Side-chain substitutions in a minibinder against a Streptomyces Mrr domain protein

The target is a type IV restriction endonuclease Mrr domain-containing protein from Streptomyces: MTIRDARDAVTVAALYLRWLGYLHTRSATLRPPSGVRITARGIVAQVEPSLRRTAPRDVECLWLSAMTEADETALACAFFSLAGYTDEARTRADALGVPLFTMDLTGTPQPVNSAADELIATGA

The starting binder is a 94-residue minibinder: SKEDERELKRKIHKFAAQVFAASSGDVSPEQAEEQLKSLREVIEAFRKAARSYPRLAKKEVARLKKMALKSTKDPKLKEEFKRAFDELQKELSS

Predicted complex (target, then binder):
């Protein structure tokens, strides 16, 4: 599957989350300032399909959303960016333990940091 | 209760936003006092939420503690955060 527009990027991320075991993907009620927020059982994710590199504030906002979704299930989080991440965003994500992914020309998400590698290894 | 959960979410949001806003620079005494006041409110909100959801509260406290300590460079403020979170964690474990 190739990424042609924002809808394709969201679909790829949702399918990838399902492949990791995070079922029942839905669009989030509250939208972030940039990109698309999606939820599944046990995880909240953000997909940035634009050419804008993801900034540290975006990573902090995703972390906060995952933190404030208080219920009986623990929420993981994941960021998916088509254009990638600034150096500061990568540093912030490492400090917060936020999984970061990029999407390549095939549309398959690729892990960017150790938190993403850990998410893949453990799954849902 | 659901109201306790909503209050906890609001208090966490307020505290985390203050910490993130100050994380890249020097923290003024006024900012530090504001953060400590907000932390006290979060701690009380956790105590209320833990009555209904003790395992979730323990997990969320640990996550918030990690964020606060990793995002705070001022050693005196970091130690104050650590002390407050350690005390709460001890309470939730008893």
């Amino acid at each position: 599957m190739t990424i042609r527009d924002a809808r394709d990027a969201v679909t790829v991320a949702a399918l990838y989350l399902r492949w990791l075991g995070y079922l029942h993907t839905r669009s989030a009620t509250l939208r972030p300032p940039s990109g698309v927020r999606i939820t599944a059982r046990g995880i909240v994710a953000q997909v940035e399909p634009s050419l804008r590199r993801t900034a540290p504030r975006d990573v902090e906002c995703l972390w906060l959303s995952a933190m404030t979704e208080a219920d009986e299930t623990a929420l993981a989080c994941a960021f998916f960016s088509l254009a990638g991440y600034t150096d500061e965003a990568r540093t912030r994500a490492d400090a917060l333990g936020v999984p970061l992914f990029t999407m390549d020309l095939t549309g398959t998400p690729q892990p960017v940091n150790s938190a993403a590698d850990e998410l893949i290894a453990t799954g849902a | 209760s659901k109201e306790d959960e909503r209050e906890l979410k609001r208090k966490i949001h307020k505290f985390a936003a203050q910490v993130f806003a100050a994380s890249s620079g020097d923290v003024s005494p006024e900012q530090a006092e504001e953060q400590l006041k907000s932390l006290r409110e979060v701690i009380e909100a956790f105590r209320k939420a833990a009555r209904s959801y003790p395992r979730l509260a323990k997990k969320e406290v640990a996550r918030l503690k990690k964020m606060a300590l990793k995002s705070t460079k001022d050693p005196k403020l970091k130690e104050e955060f650590k002390r407050a979170f350690d005390e709460l964690q001890k309470e939730l474990s008893s």

The site spans a target helix carrying Glu60, Trp63, Leu64, Met67 and Thr68, a loop from Ala70 to Leu75, and another helix carrying Arg92, Asp94, Ala95 and Leu96. The binder faces it with helices 1 and 3. All structures and binding effects here are model predictions, so experiments might show something different.

Each round alters the parent, meaning the best design so far, and is judged against it. Substitutions always refer to the binder.

1. Does the K66R variant bind the target more tightly than the starting design does? Result: Yes, it is predicted to bind far more tightly. On binder helix 3, Lys66 only grazes target Ala95, whereas arginine hydrogen-bonds to the backbone of target Asp94 and Ala95. Its branched tip probably suits the carbonyls at this helix end, outweighing a lost contact between binder Ile12 and target Thr68. K66R is carried forward.

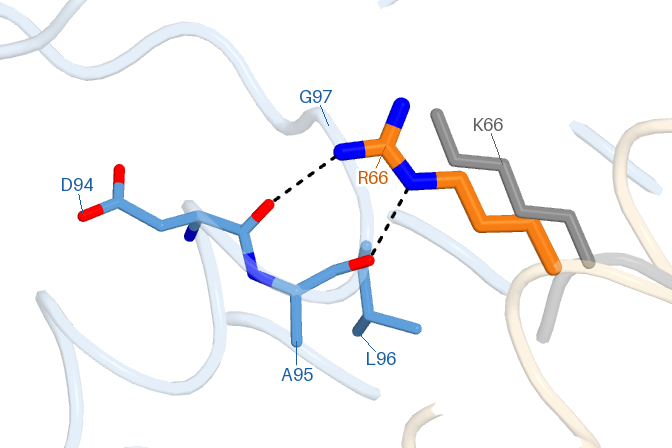
K66R beside target Asp94, Ala95 and Leu96, with the old side chain gray, the new one orange and target residues blue. These views use one predicted model apiece and draw its polar contacts as dashes; some don't hold up in repeat predictions, and the text doesn't count them.

2. What happens to binding in the E5L variant? Result: It is predicted to go down. Glu5, on binder helix 1, skims target Ala70 and Asp71, and leucine is similarly peripheral beside target Asp71 and Glu72. A distant hydrogen bond from binder Ser71 to target Arg92 disappears, but the local contacts do not explain the decline. The parent stays.

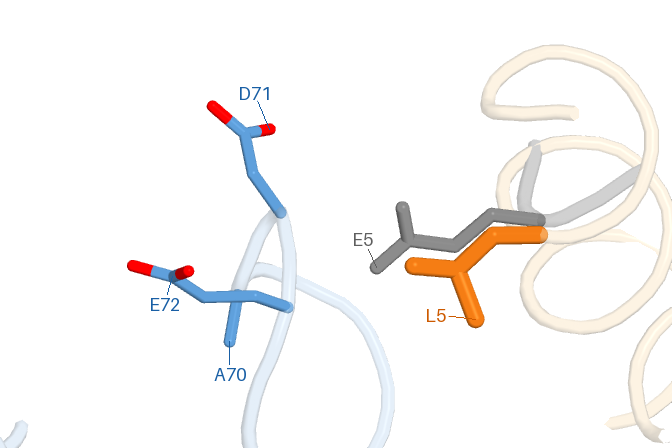
E5L beside target Ala70, Asp71 and Glu72.

3. Does F20V improve binding to the target? Result: No, it makes predicted binding far worse. Phe20, on binder helix 1, rests against target Glu60, Trp63 and Leu96, while the valine variant cannot be placed reliably. Valine is probably too short to cover this largely hydrophobic patch. Phenylalanine stays.

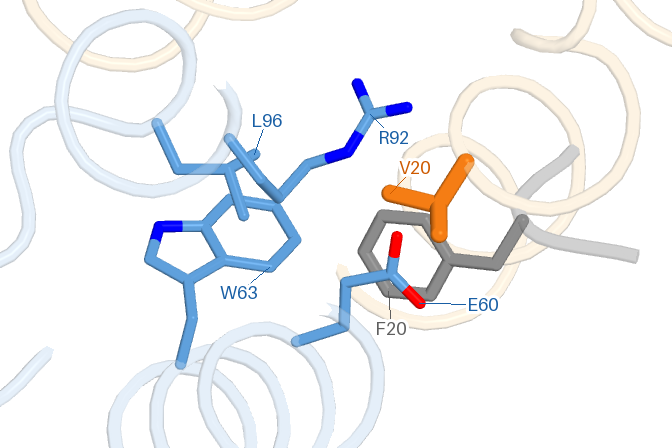
F20V with target Glu60, Trp63, Arg92 and Leu96.

4. What consequence does K9N+A16W have for binding? Result: Modelled binding becomes much weaker. In the parent's helix 1, Lys9 lies against target Thr68 and hydrogen-bonds to the backbone of target Ala70, while Ala16 brushes target Trp63 and Leu64. The variant has no dependable pose. A lost bond or crowding by tryptophan could be responsible, and this pair cannot separate them. Neither is kept.

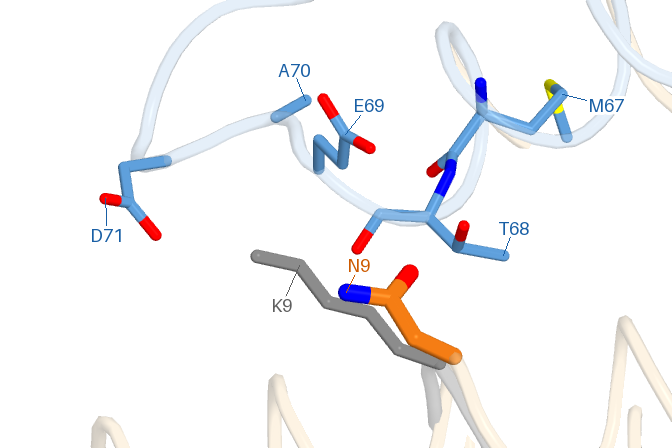
K9N superimposed on the parent, with target Met67 through Asp71.

5. Would H13I+Y53N make this binder worse or better at binding the target? Result: Far worse, by prediction. The parent's His13, on helix 1, contacts target Leu64, and its loop residue Tyr53 leans on target Glu72. With both replaced, the binder's placement is uncertain, and neither substitution can be blamed individually. Both are dropped.

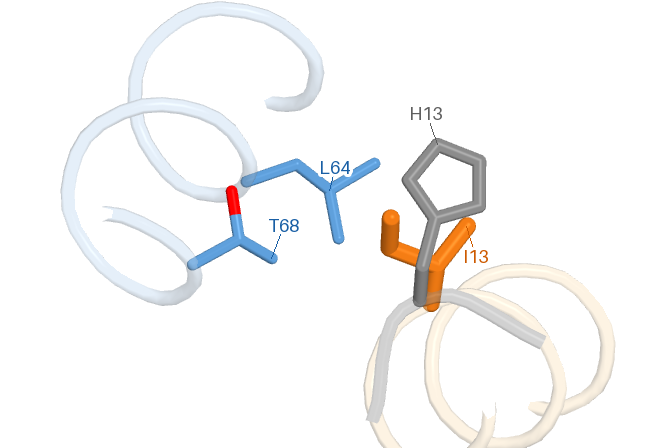
H13I near target Leu64 and Thr68.

6. Does E60M weaken or strengthen the binder's grip? Result: It strengthens the predicted grip. The binder's Glu60, on helix 3, touches target Met67. Methionine keeps that contact and adds target Leu75, against which binder Arg63 now also settles. A flexible, nonpolar chain plausibly suits these greasy neighbors better than a carboxylate, although binder Lys59 and Leu64 lose their contacts with target Ala74 and Met67, respectively. E60M joins the parent.

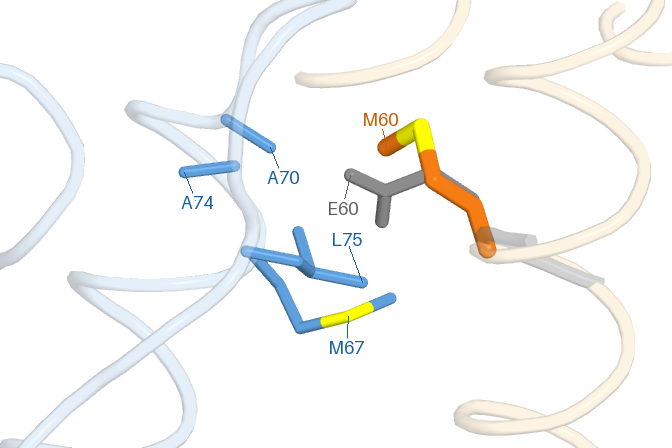
E60M among target Met67, Ala70, Ala74 and Leu75.

7. Does the K9Y variant bind more tightly than the parent does? Result: No, it is expected to bind far less tightly. No convincing complex emerges. A rigid ring probably cannot mimic binder Lys9, which both runs along target Thr68 and reaches the backbone of target Ala70. Lysine is retained.

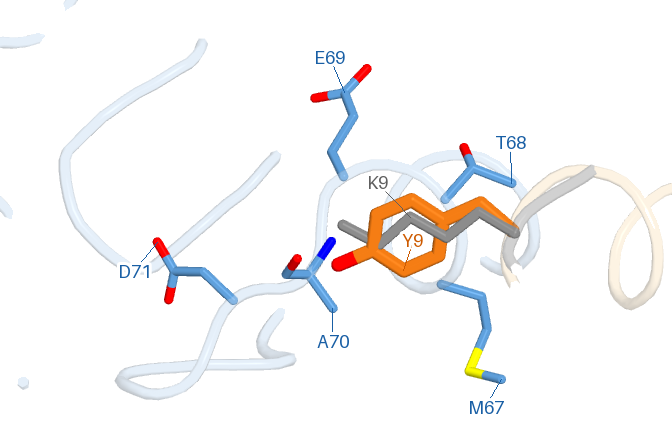
K9Y superimposed on the parent, with target Met67 through Asp71.

8. What happens to binding in the L56K variant? Result: It falls sharply in the model. Leu56, on binder helix 3, nestles against target Ala70, Asp71 and Glu72. Lysine instead hydrogen-bonds to the backbone of target Thr68 and Ala70. Meanwhile, binder Lys9 and Arg66 lose their bonds to target Ala70 and Asp94, respectively, and binder Tyr53 leaves target Glu72. The new bonds apparently do not repay these losses, so leucine stays.

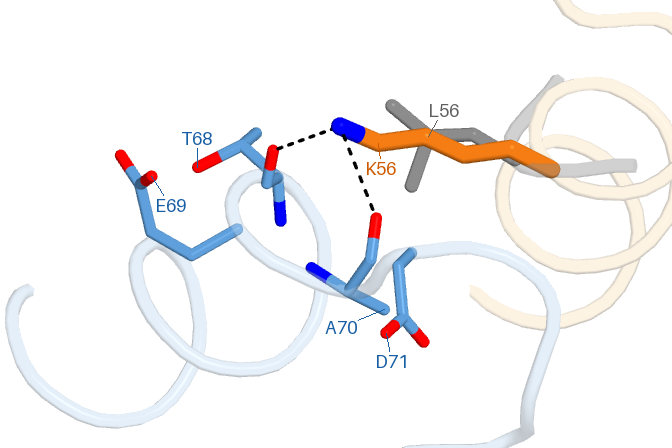
L56K with the two binders overlaid, beside target Thr68 through Asp71.

9. Does K9N alone improve binding? Result: No, computed binding is far worse. Binder Asn9 still touches target Thr68 and bonds to its backbone, but lysine's bond to target Ala70 is gone. Together with the tyrosine result, this suggests that the position needs lysine's flexible reach, and perhaps its charge near an acidic loop. The parent is unchanged.

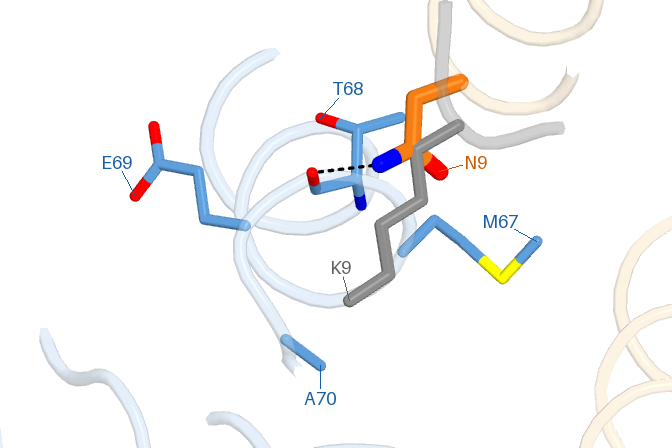
K9N with target Met67, Thr68, Glu69 and Ala70.

10. What consequence does A16I have for binding? Result: Predicted binding becomes much weaker. Binder Ala16 makes only glancing contact with target Trp63 and Leu64, yet the isoleucine variant finds no reliable pose. The gap probably has no room for a larger side chain, which would also fit round 4. Alanine stays.

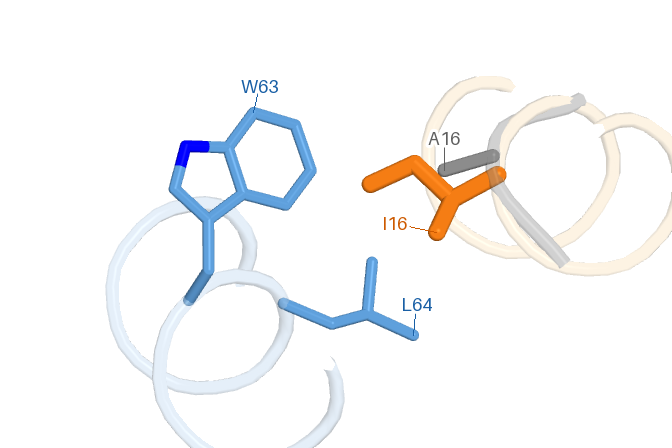
A16I superimposed on the parent, beside target Trp63 and Leu64.

11. Would M60Y+R66H make this binder worse or better? Result: Far worse, according to the model. In the parent, Met60 contacts target Met67 and Leu75, while Arg66 bonds to the backbone of target Asp94 and Ala95 and lies against target Leu96. The variant cannot be positioned with confidence. Tyrosine may be too bulky or histidine too short, but their effects are not separated. Neither is adopted.

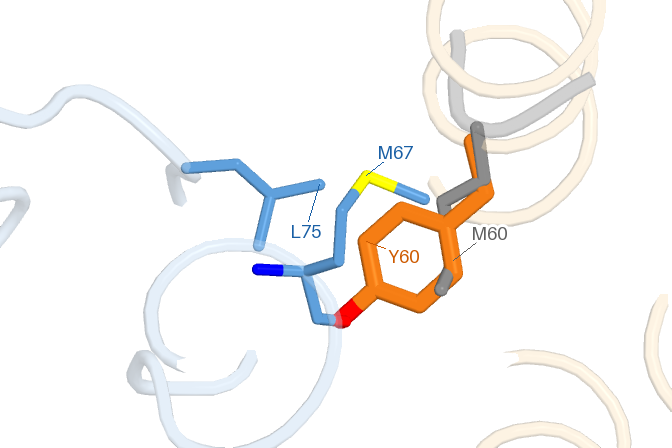
M60Y beside target Met67 and Leu75.

12. Does I12V weaken or strengthen the grip? Result: Neither, the predicted grip is essentially unchanged. Both side chains reach target Met67 from binder helix 1, so isoleucine's extra carbon seems dispensable. Elsewhere, binder Lys59 gains a bond to the backbone of target Thr73, and binder Leu56 loses touch with target Asp71. The parent keeps Ile12.

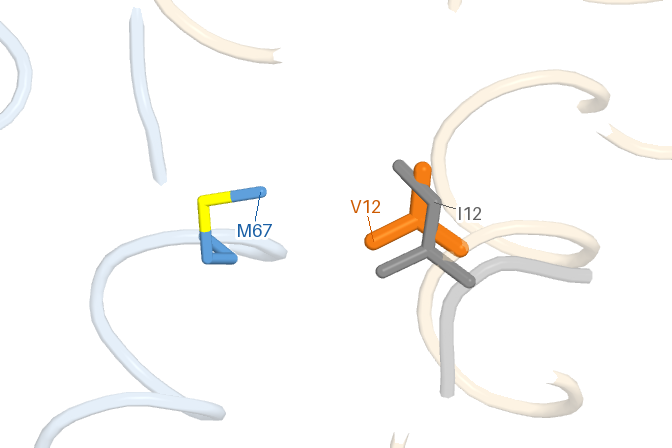
I12V next to target Met67.

13. Does the F20R variant bind more tightly than the parent does? Result: No, far less tightly in the prediction. Binder Phe20 sits against target Glu60, Trp63 and Leu96, whereas arginine yields no trustworthy arrangement. Despite the nearby glutamate, the patch appears to prefer a broad nonpolar ring to a positive charge. F20R is dropped.

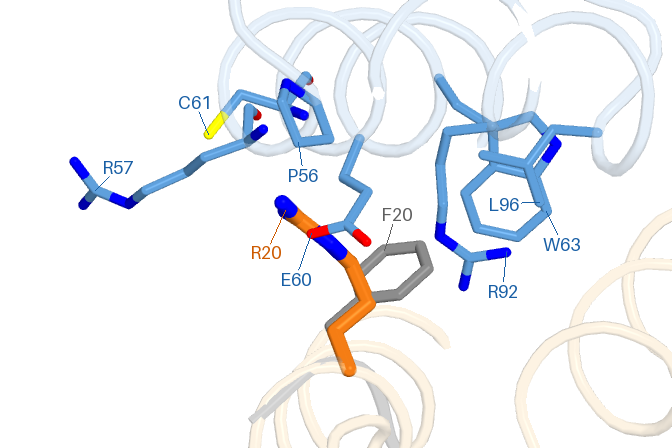
F20R superimposed on the parent, with target Arg57, Glu60, Trp63, Arg92 and Leu96.

14. What happens to binding in the F20A variant? Result: It is predicted to drop steeply. Binder Ala20 touches target Arg92 and Leu96, giving up target Glu60 and Trp63, and the binder shifts. Its Ile12 now meets target Trp63 and Leu64, and its His13 bonds to target Glu60, but its Lys9, Tyr53 and Leu56 lose contacts with the target loop. The ring therefore seems to help hold the whole binder in register. Phe20 stays.

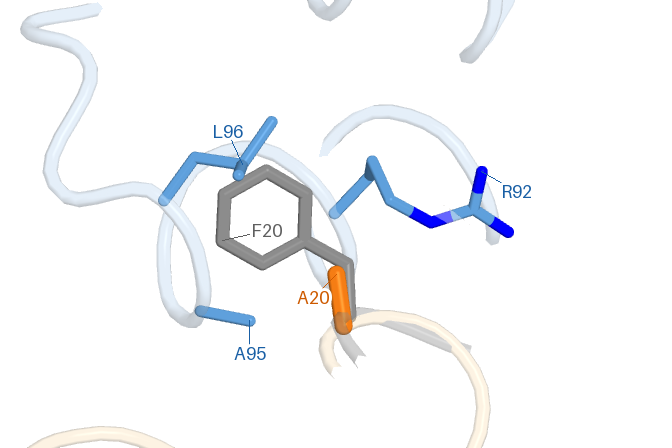
F20A with the two binders overlaid, beside target Arg92, Ala95 and Leu96.

15. Does E5L+K70S improve binding? Result: Yes, predicted binding improves. Binder position 5 only skims target Ala70, before and after. On binder helix 3, Lys70 rests on target Ala95, whereas serine lightly brushes target Arg92, Ala95 and Leu96. Binder Lys9 and Met60 gain packing against target Ala70, and binder Leu56 reaches target Leu75. In exchange, binder Phe20 leaves target Leu96, and binder Met60 leaves target Met67. A closer fit along the loop may explain the gain. E5L alone was unfavorable in an earlier parent, but K70S is untested alone, so the credit belongs to the pair. Both are carried forward.

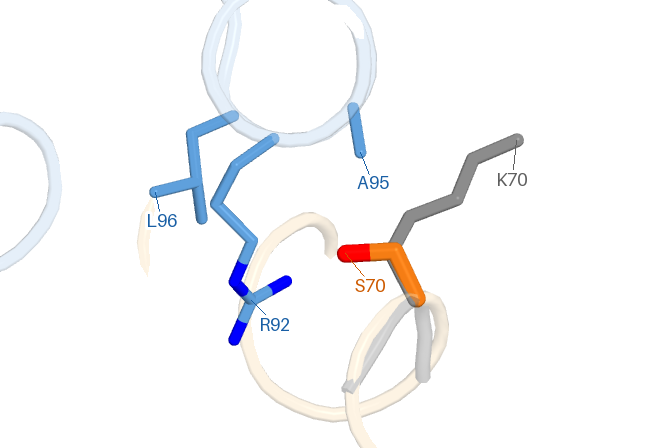
K70S near target Arg92, Ala95 and Leu96.

16. What consequence does Y53H have for binding? Result: Essentially none, as modelled binding is about the same. In the binder's loop, the smaller histidine ring makes fainter contact with target Glu72 than tyrosine does, while binder Leu64 regains target Met67. These changes may offset each other, or both may matter little. Tyr53 remains.

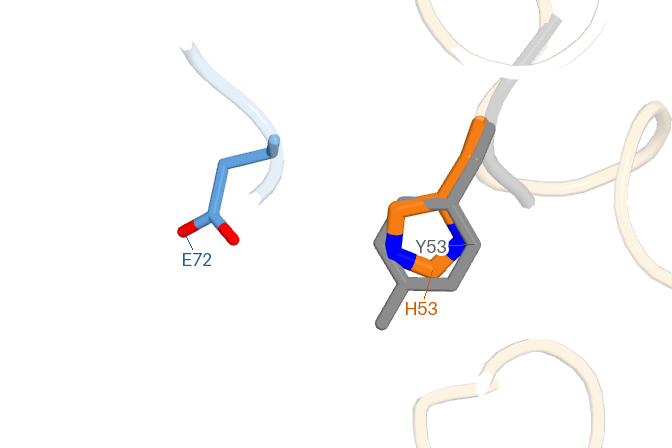
Y53H beside target Glu72.

17. Would H13R make this binder worse or better? Result: Neither, by prediction. Binder His13 contacts target Leu64 and Thr68, and arginine retains only the latter. Contact with target Leu64 thus seems dispensable at this position. The parent keeps histidine.

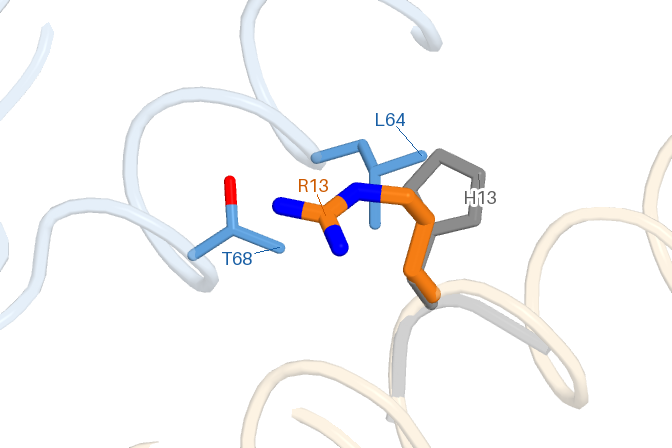
H13R with target Leu64 and Thr68.

The best design overall carries E5L+E60M+K66R+K70S, has a confidently modelled interface and is predicted to bind far better than the start: SKEDLRELKRKIHKFAAQVFAASSGDVSPEQAEEQLKSLREVIEAFRKAARSYPRLAKKMVARLKRMALSSTKDPKLKEEFKRAFDELQKELSS

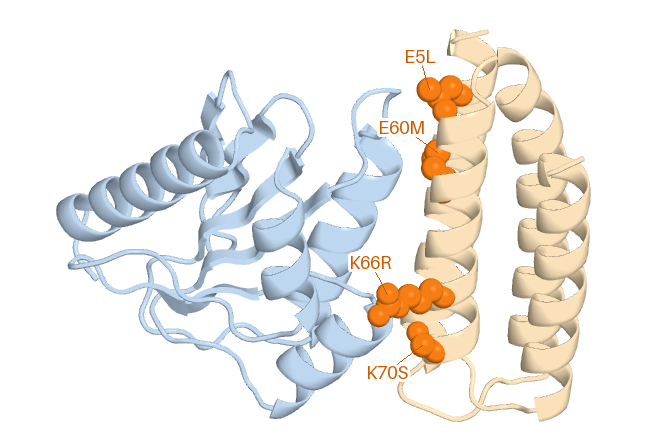
The whole final complex, with the target pale blue, the binder pale orange and side chains that differ from the start as orange spheres.

What does this target want from a binder? On helix 1, the predictions favor a broad nonpolar ring, Phe20, against target Glu60 and Trp63, a small Ala16, and a long, flexible Lys9 reaching the backbone of target Ala70. On helix 3, they favor nonpolar Leu56 and Met60 against target Ala70 and Leu75, and Arg66 donating hydrogen bonds to the backbone of target Asp94 and Ala95. Binder Leu5 and Ser70 are favored as a pair. Binder Arg63, Met67 and Ser71 also line the interface, though no round tests them.

The models tolerate valine at binder position 12, arginine at 13 and histidine at 53. They argue against shrinking or charging position 20, enlarging 16, placing lysine at 56, or trading Lys9 for a shorter or aromatic side chain.